Fitting a helical minibinder to the exposed strands of a FinO-like protein

An exposed set of beta strands poses a mixed chemical problem for a binder. Nonpolar side chains offer surface to bury, but backbone groups that lose their water need new hydrogen-bond partners, and nearby charges must be paired or left solvated. The site studied here, on the fertility inhibition FinO-like protein of Ancylothrix sp. D3o, combined all of these features. Every structure described was computed, and effects on binding were estimated from the modelled interfaces rather than measured.

The target sequence, possibly a single domain of the protein, was: MYYNQKIDSVQKQEQLCSQAVSIQSNLFGESMATAGKLELTIKINEFPDDVKTVENNWKQFEVDCDGKIITITVKPKVFKKLEDAQANYPMWVAAIAGKMGEATPNGFVLAEPAIQVFEKKPKEPKSASEAVATPN

The starting minibinder, 92 residues long, was: NKEEELIERYSSIFIRKILEILEEAIEKASESGLPEKIKYFLEYMERLARNLVIGFREALESDEEEREEAMENIVDNITDSMKDTLEDIFNQ

Folding the sequences together gives this model.
Amino acid sequence: MYYNQKIDSVQKQEQLCSQAVSIQSNLFGESMATAGKLELTIKINEFPDDVKTVENNWKQFEVDCDGKIITITVKPKVFKKLEDAQANYPMWVAAIAGKMGEATPNGFVLAEPAIQVFEKKPKEPKSASEAVATPN
Amino acid sequence: NKEEELIERYSSIFIRKILEILEEAIEKASESGLPEKIKYFLEYMERLARNLVIGFREALESDEEEREEAMENIVDNITDSMKDTLEDIFNQ
Repeated sequence: MYYNQKIDSVQKQEQLCSQAVSIQSNLFGESMATAGKLELTIKINEFPDDVKTVENNWKQFEVDCDGKIITITVKPKVFKKLEDAQANYPMWVAAIAGKMGEATPNGFVLAEPAIQVFEKKPKEPKSASEAVATPN
Repeated sequence: NKEEELIERYSSIFIRKILEILEEAIEKASESGLPEKIKYFLEYMERLARNLVIGFREALESDEEEREEAMENIVDNITDSMKDTLEDIFNQ
């Protein structure tokens, strides 16, 4: 019963945030393009190279997204999700949602990253399983 | 079709779990007197919920017989992360 009101409230909040961004862009940009909300999701399936430990023992790494270098900084507890996946799963996917942050020379910082890591089970190909003698 | 049925079913399960987590978050915010933390938590939940789309896509690439288990695990994985974050936010 009341959960429908909570869902409607969340949807309205997202709508209001999008409207506020649009107004701000129009005021500062003159002849600005249509206002939009940039929602970013990054998908990786490899453990990051050159992970750095920064202030407060946070972990920082870079991801190459189609030629843009995205900098991601997360708490150690969050980074441990990637470490555990690398150690325990032969295949995995990490989904990294966030906001566009400060620009960098080759990309930008991903602001407020939320990382979830999923085990990826390989699809059992029928031909590999049943056709052991398949010649190359 | 079967893929639409799985998505609808596990999205409904996910929504029910989210509503329970939201109810708990409201209780903790009321008890702490820190309503600004609820906004941060809601924004975090929204970002994790977007990751559900990637999770479901990966689950549908599994063999048909494994898809239900994969989707259930993804829902639990995300909602467990939301519960952990809720505890972290309000235990400070």

In the starting model, the binder's second helix lay across target Ala95, Ala97 and Ala114, while its third helix met target Gln116 and Phe118. Target lysines and glutamates bordered this patch. A script chose the edits, all in the binder, and applied each set to the best design so far.

The first mutant changed glutamate 23 to aspartate and aspartate 84 to glutamate. Glu23, in the first helix, had no lasting target contact, and Asp84, in the third, only grazed target Lys77. The pair was predicted to diminish binding greatly. No reliable placement of the binder emerged, a result that these sparse contacts did not explain.

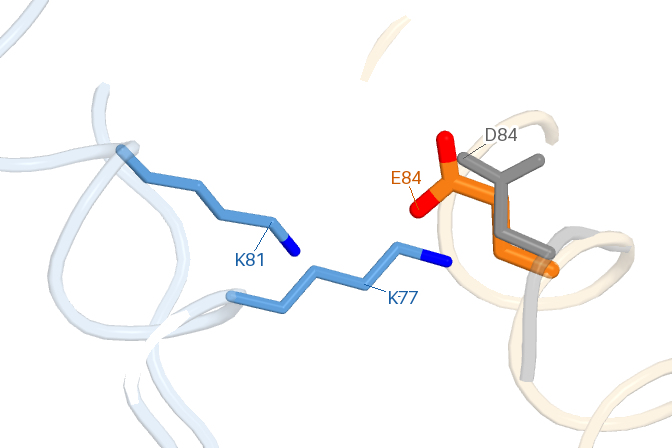
Aspartate 84 to glutamate near target Lys77 and Lys81, with the old side chain gray, the new one orange and target residues blue. In every panel, a dashed line is a polar contact in that particular model; the text goes by what most predictions agree on, which may be fewer bonds.

The next mutant combined asparagine 51 to valine with glutamate 61 to lysine, both in the second helix. Asn51 had hydrogen-bonded to the backbone of target Ala95 and Ala114, and Glu61 had formed a salt bridge with target Lys120. Predicted binding diminished, and the binder's position became uncertain. Valine's side chain cannot form hydrogen bonds and lysine reversed a charge, so either could have been responsible.

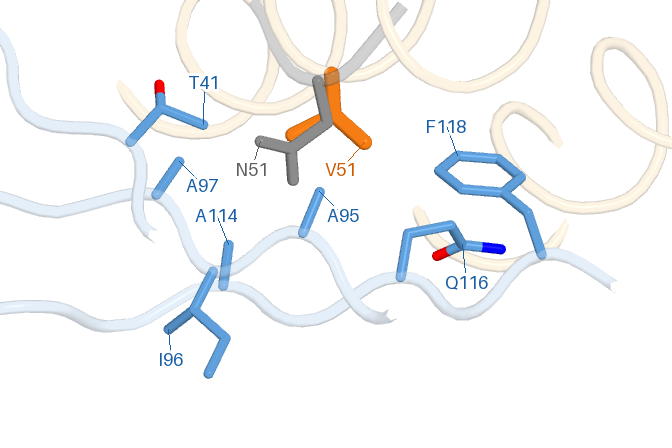
Asparagine 51 to valine among target Ala95, Ala114, Gln116 and Phe118.

Arginine 47 to lysine was then paired with glutamate 61 to arginine. From the second helix, Arg47 had rested against target Ala97 and Gly98 and engaged both the carboxylate and backbone of target Glu112, while Glu61 had paired with target Lys120. These edits were predicted to diminish binding. Without a trustworthy model of the complex, the lost guanidinium at position 47 and repulsion at position 61 both remained possible causes.

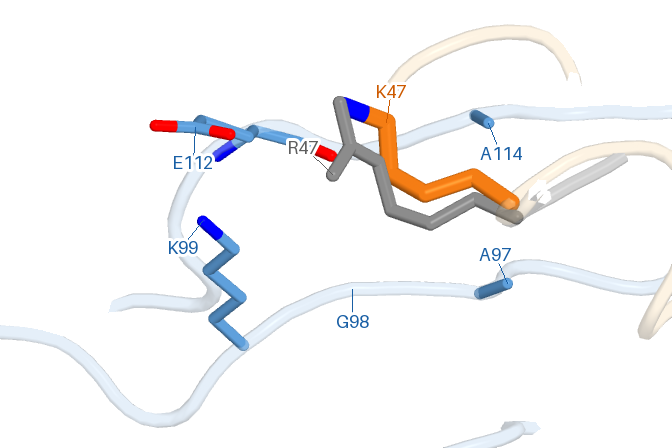
Arginine 47 to lysine, laid onto the earlier pose, beside target Ala97, Gly98 and Glu112.

Another mutant changed glutamate 61 to methionine and isoleucine 74 to phenylalanine. Glu61 had been the partner of target Lys120, and Ile74, in the third helix, had leaned on target Phe118. Modelled binding diminished sharply, with no dependable arrangement of the chains. The larger ring may have crowded Phe118, although its effect could not be separated from the lost charge.

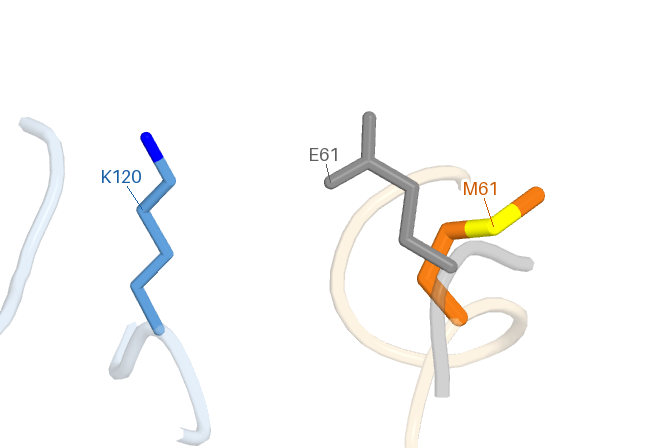
Glutamate 61 to methionine beside target Lys120.

In the third helix, glutamate 66 to arginine accompanied aspartate 88 to serine. Glu66 had brushed target Lys121, and Asp88 had formed a salt bridge with target Lys77. The combination was predicted to diminish binding. Arg66 lay against the similarly charged Lys121 and Ser88 made no lasting contact, suggesting a poorer electrostatic match to the target's lysines.

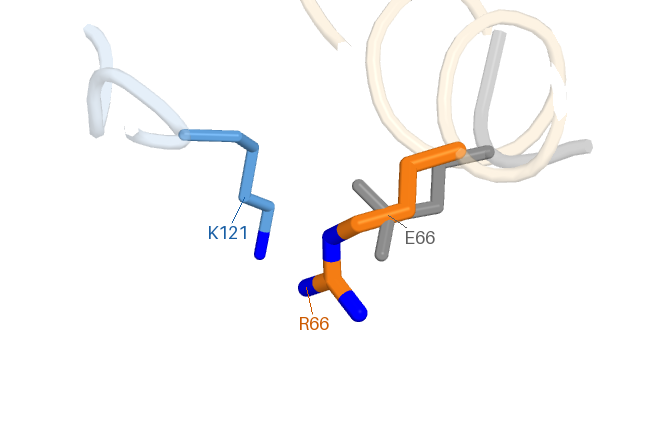
Glutamate 66 to arginine beside target Lys121.

Isoleucine 54 to valine came with alanine 70 to leucine. Ile54, in the second helix, had touched target Thr41, Lys43 and Ala95, whereas Ala70, in the third, had no steady partner. This mutant was predicted to boost binding and replaced the start as the best design so far. Val54 retained Lys43 and Ala95, while binder Leu70 and Glu66 settled against target Lys121. Covering that lysine's hydrocarbon stem may have helped offset the loss of the salt bridge from binder Glu61, but neither edit was tested alone.

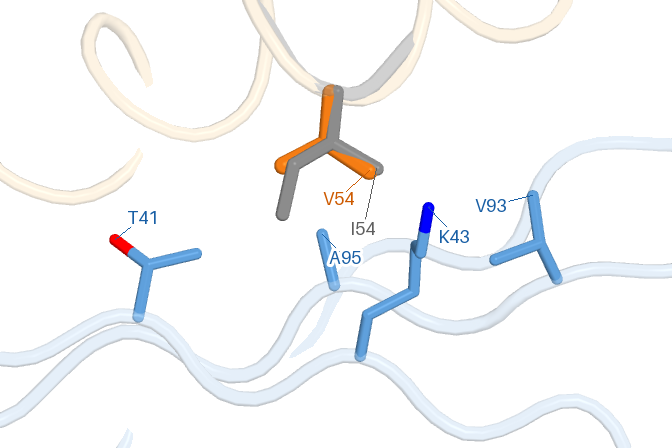
Isoleucine 54 to valine near target Thr41, Lys43 and Ala95, with the old binder laid onto the new pose.

The following mutant changed asparagine 51 to aspartate and isoleucine 78 to threonine. Asn51 had bonded to the target backbone, and Ile78, in the third helix, had covered target Gln116 and Phe118. Binding was predicted to diminish greatly. Asp51 hydrogen-bonded to target Thr41 instead, and Thr78 bonded to Gln116 but left Phe118. Aspartate lacks asparagine's donor group and threonine offers less nonpolar surface, so the new bonds were probably poor compensation.

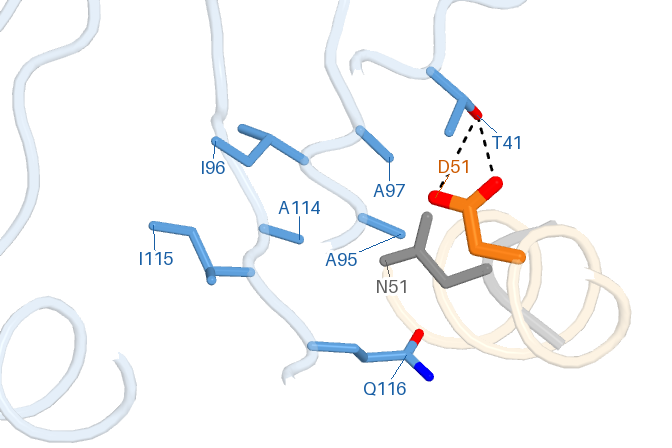
Asparagine 51 to aspartate among target Thr41, Ala95 and Ala114.

Arginine 50 to isoleucine was tested alone, at a second-helix position that had formed a salt bridge with target Glu39. The edit diminished predicted binding. Ile50 made only glancing contact with target Thr41, suggesting that arginine's reach and positive charge suited this acidic spot.

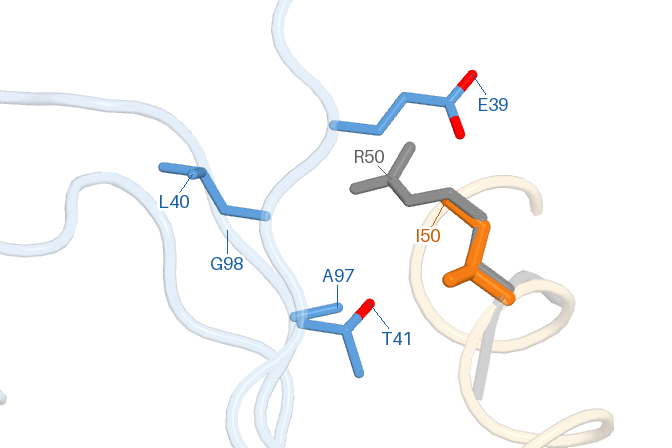
Arginine 50 to isoleucine near target Glu39 and Thr41.

Leucine 48 to methionine was also a single edit in the second helix, where Leu48 had rested on target Ala114. It was predicted to boost binding greatly and was carried forward. Met48 kept that contact and extended to target Ile115 and Gln116. Its longer, unbranched side chain probably followed the strand more closely than leucine could.

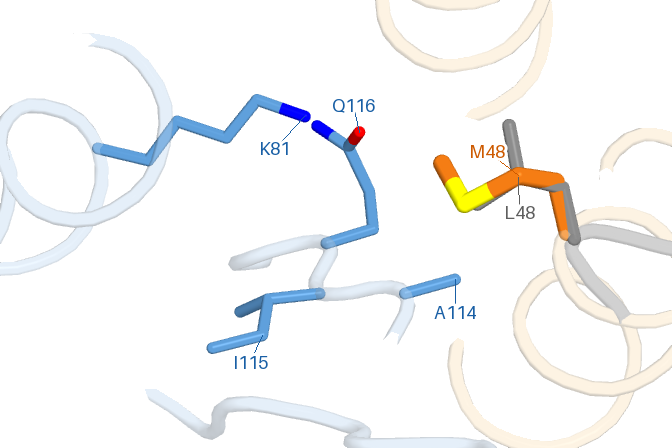
Leucine 48 to methionine beside target Ala114, Ile115 and Gln116.

On this background, asparagine 51 to valine was tried alone, replacing the amide bonded to target Ala95 and Ala114. Computed binding diminished. Val51 touched target Ala95, Gln116 and Phe118, but the backbone bonds vanished and binder Met48 lost its added reach. Nonpolar contact apparently could not substitute for satisfying the target backbone.

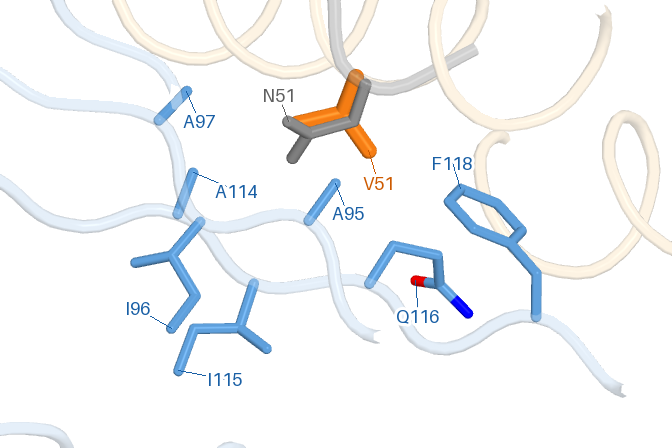
Asparagine 51 to valine near target Ala95, Ala114, Ile115 and Gln116.

Valine 54 to phenylalanine altered a residue seated against target Lys43 and Ala95. This edit was predicted to diminish binding. The ring additionally reached target Val93 and Phe118, yet binder Asn51 lost its hydrogen bond to Ala95. The extra bulk may have shifted the helix away from the spacing that this bond required.

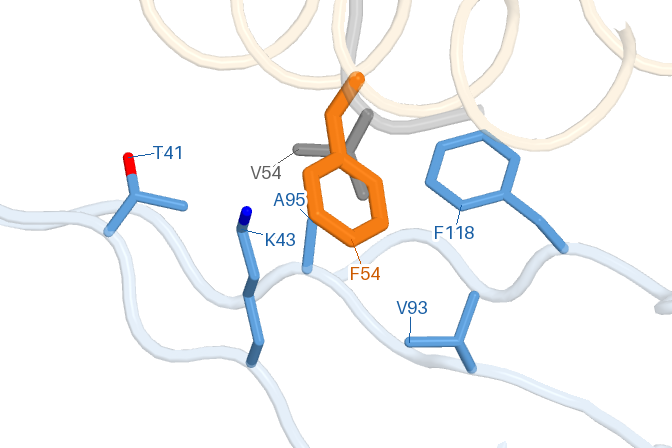
Valine 54 to phenylalanine among target Lys43, Val93, Ala95 and Phe118.

Arginine 67 to asparagine and leucine 70 to phenylalanine were made together in the third helix. Arg67 had sat near the like charge of target Lys123, and Leu70 against target Lys121. Predicted binding diminished. Asn67 had no steady partner, and Phe70 met target Glu119 instead. Losing the Lys121 contact may have outweighed any relief of repulsion, although the edits were not separated.

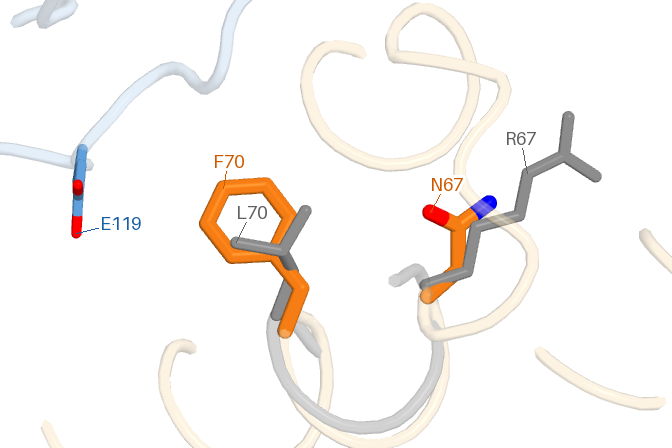
Leucine 70 to phenylalanine and arginine 67 to asparagine with target Glu119, the old binder laid onto the new pose.

Methionine 48 to proline was combined with isoleucine 74 to leucine. Met48 had spanned target Ala114 to Gln116, and Ile74 had touched target Phe118. The mutant was predicted to diminish binding severely and could not be placed reliably. Proline lacks the backbone hydrogen that a helix needs, making distortion plausible, though the leucine may also have contributed.

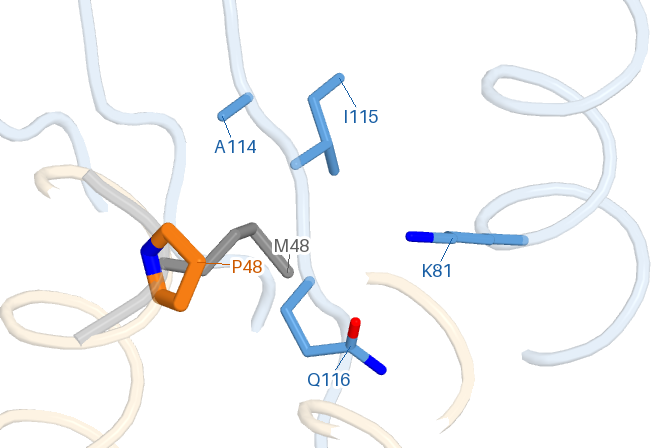
Methionine 48 to proline, laid onto the earlier pose, beside target Ala114, Ile115 and Gln116.

Aspartate 63 to glycine was paired with glutamate 66 to tyrosine. Asp63, in the loop between the second and third helices, had touched target Lys123 and bonded to the backbone of target Glu124, close to its negative charge. Glu66 by then formed a salt bridge with target Lys121. The edits were predicted to boost binding, and both were kept. Gly63 made a backbone-to-backbone hydrogen bond with target Pro122, while Tyr66 lay against Lys121 and Pro122. Reduced repulsion, a more adaptable loop and aromatic packing could each have helped.

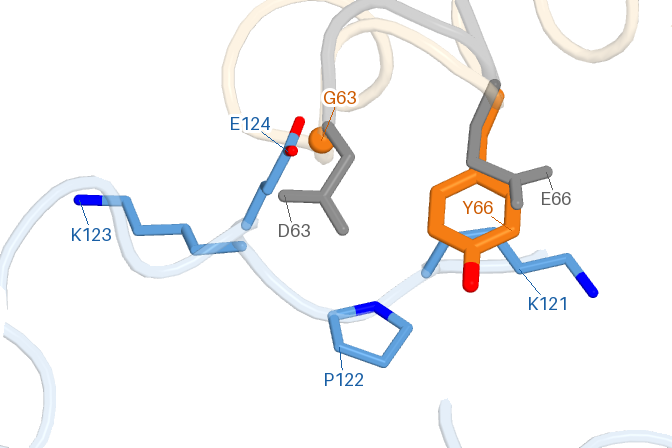
Aspartate 63 to glycine and glutamate 66 to tyrosine along target Lys121 to Glu124, with the old binder laid onto the new pose.

The next edits were glutamate 61 to lysine and asparagine 77 to leucine. In the best design so far, Glu61 only skimmed target Lys123, and Asn77, in the third helix, scarcely met target Gln116. Modelled binding diminished greatly, leaving no credible complex. Added positive charge near the target's lysines may have mattered, but such faint contacts did not explain the size of the effect.

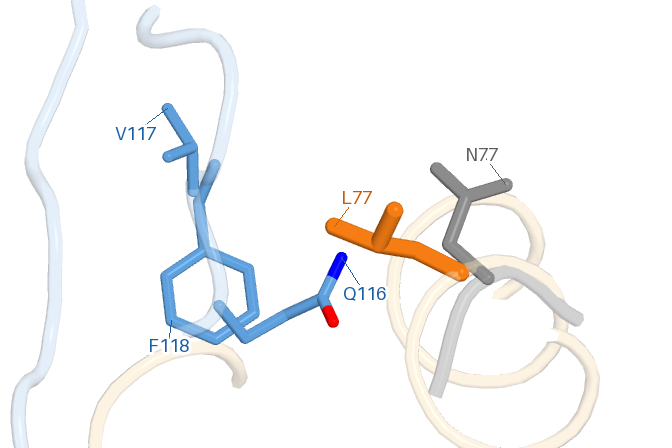
Asparagine 77 to leucine, laid onto the earlier pose, near target Gln116, Val117 and Phe118.

Glutamate 58 to aspartate accompanied glutamate 61 to phenylalanine. From the second helix, Glu58 had formed salt bridges with target Lys43 and Lys120, while Glu61 had lightly touched target Lys123. Binding was predicted to diminish. Asp58 contacted target Val93 and Lys120 without either bridge, and the backbone of Phe61 bonded to that of target Glu124. The shorter acid probably lacked the necessary reach, though its effect was not isolated.

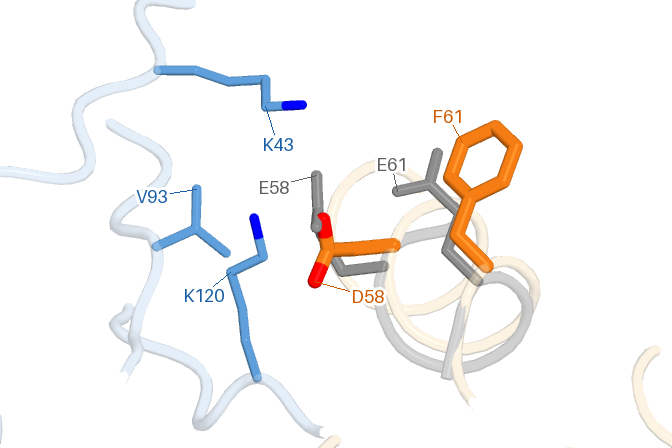
Glutamate 58 to aspartate and glutamate 61 to phenylalanine near target Lys43, Val93 and Lys120.

Asparagine 51 to valine and glutamate 61 to lysine then recurred, with Asn51 still bonded to the target backbone and Glu61 at the fringe of target Lys123. The pair diminished predicted binding. Val51 met target Ala95, Gln116 and Phe118, and Lys61 approached target Lys43, so repulsion may have compounded the missing hydrogen bonds.

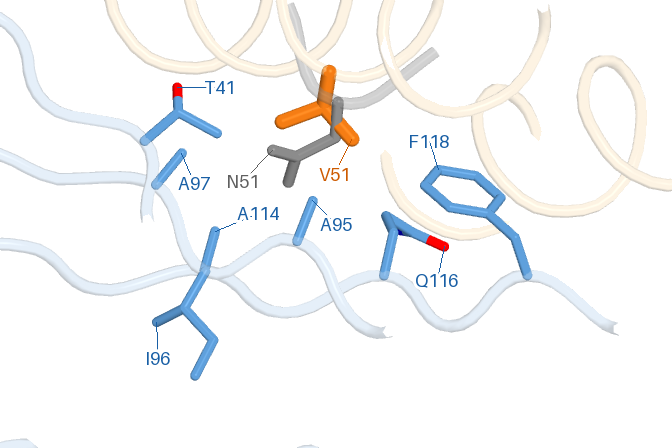
Asparagine 51 to valine beside target Thr41, Ala95, Gln116 and Phe118.

Asparagine 51 to valine was also made by itself, again replacing the partner of target Ala95 and Ala114. It too was predicted to diminish binding. Val51 made the same contacts as before, while binder Arg47 lost its hold on target Gly98 and the backbone of target Glu112. This suggested that the asparagine also helped seat its neighbours.

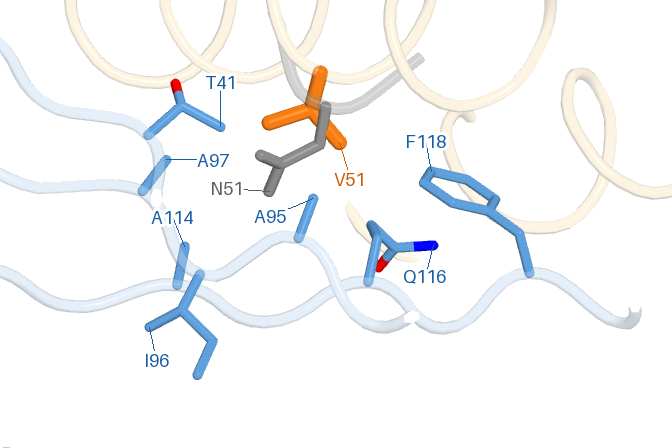
Asparagine 51 to valine among target Ala95, Ala97, Ala114 and Phe118.

The best design overall carried leucine 48 to methionine, isoleucine 54 to valine, aspartate 63 to glycine, glutamate 66 to tyrosine and alanine 70 to leucine. Together these were predicted to boost binding greatly over the start, and the interface was modelled with confidence.

Its sequence was: NKEEELIERYSSIFIRKILEILEEAIEKASESGLPEKIKYFLEYMERMARNLVVGFREALESGEEYREELMENIVDNITDSMKDTLEDIFNQ

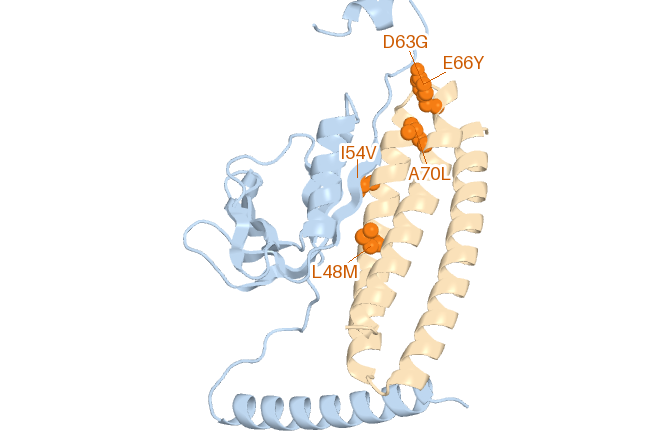
The whole final complex, with the target pale blue, the binder pale orange and side chains that differ from the start as orange spheres.

The predictions favored a binder that satisfied the target's backbone and fitted closely around it. Single edits gave the clearest support to asparagine at position 51 for the backbone of target Ala95 and Ala114, flexible methionine at 48 along target Ala114 to Gln116, arginine at 50 opposite target Glu39, and a compact side chain at 54.

Combined edits gave more tentative support to binder Arg47 against target Glu112, a long acid at 58 between target Lys43 and Lys120, and isoleucines at 74 and 78 over target Phe118. Around target Lys121 and Pro122, the models preferred binder Gly63, Tyr66 and Leu70. They disfavored valine at 51 and aromatic bulk at 54, as well as mutants that put proline in the second helix or new positive charges beside the target's lysines. Added contact did not boost predicted binding when it came at the expense of the hydrogen bonds made by binder Asn51.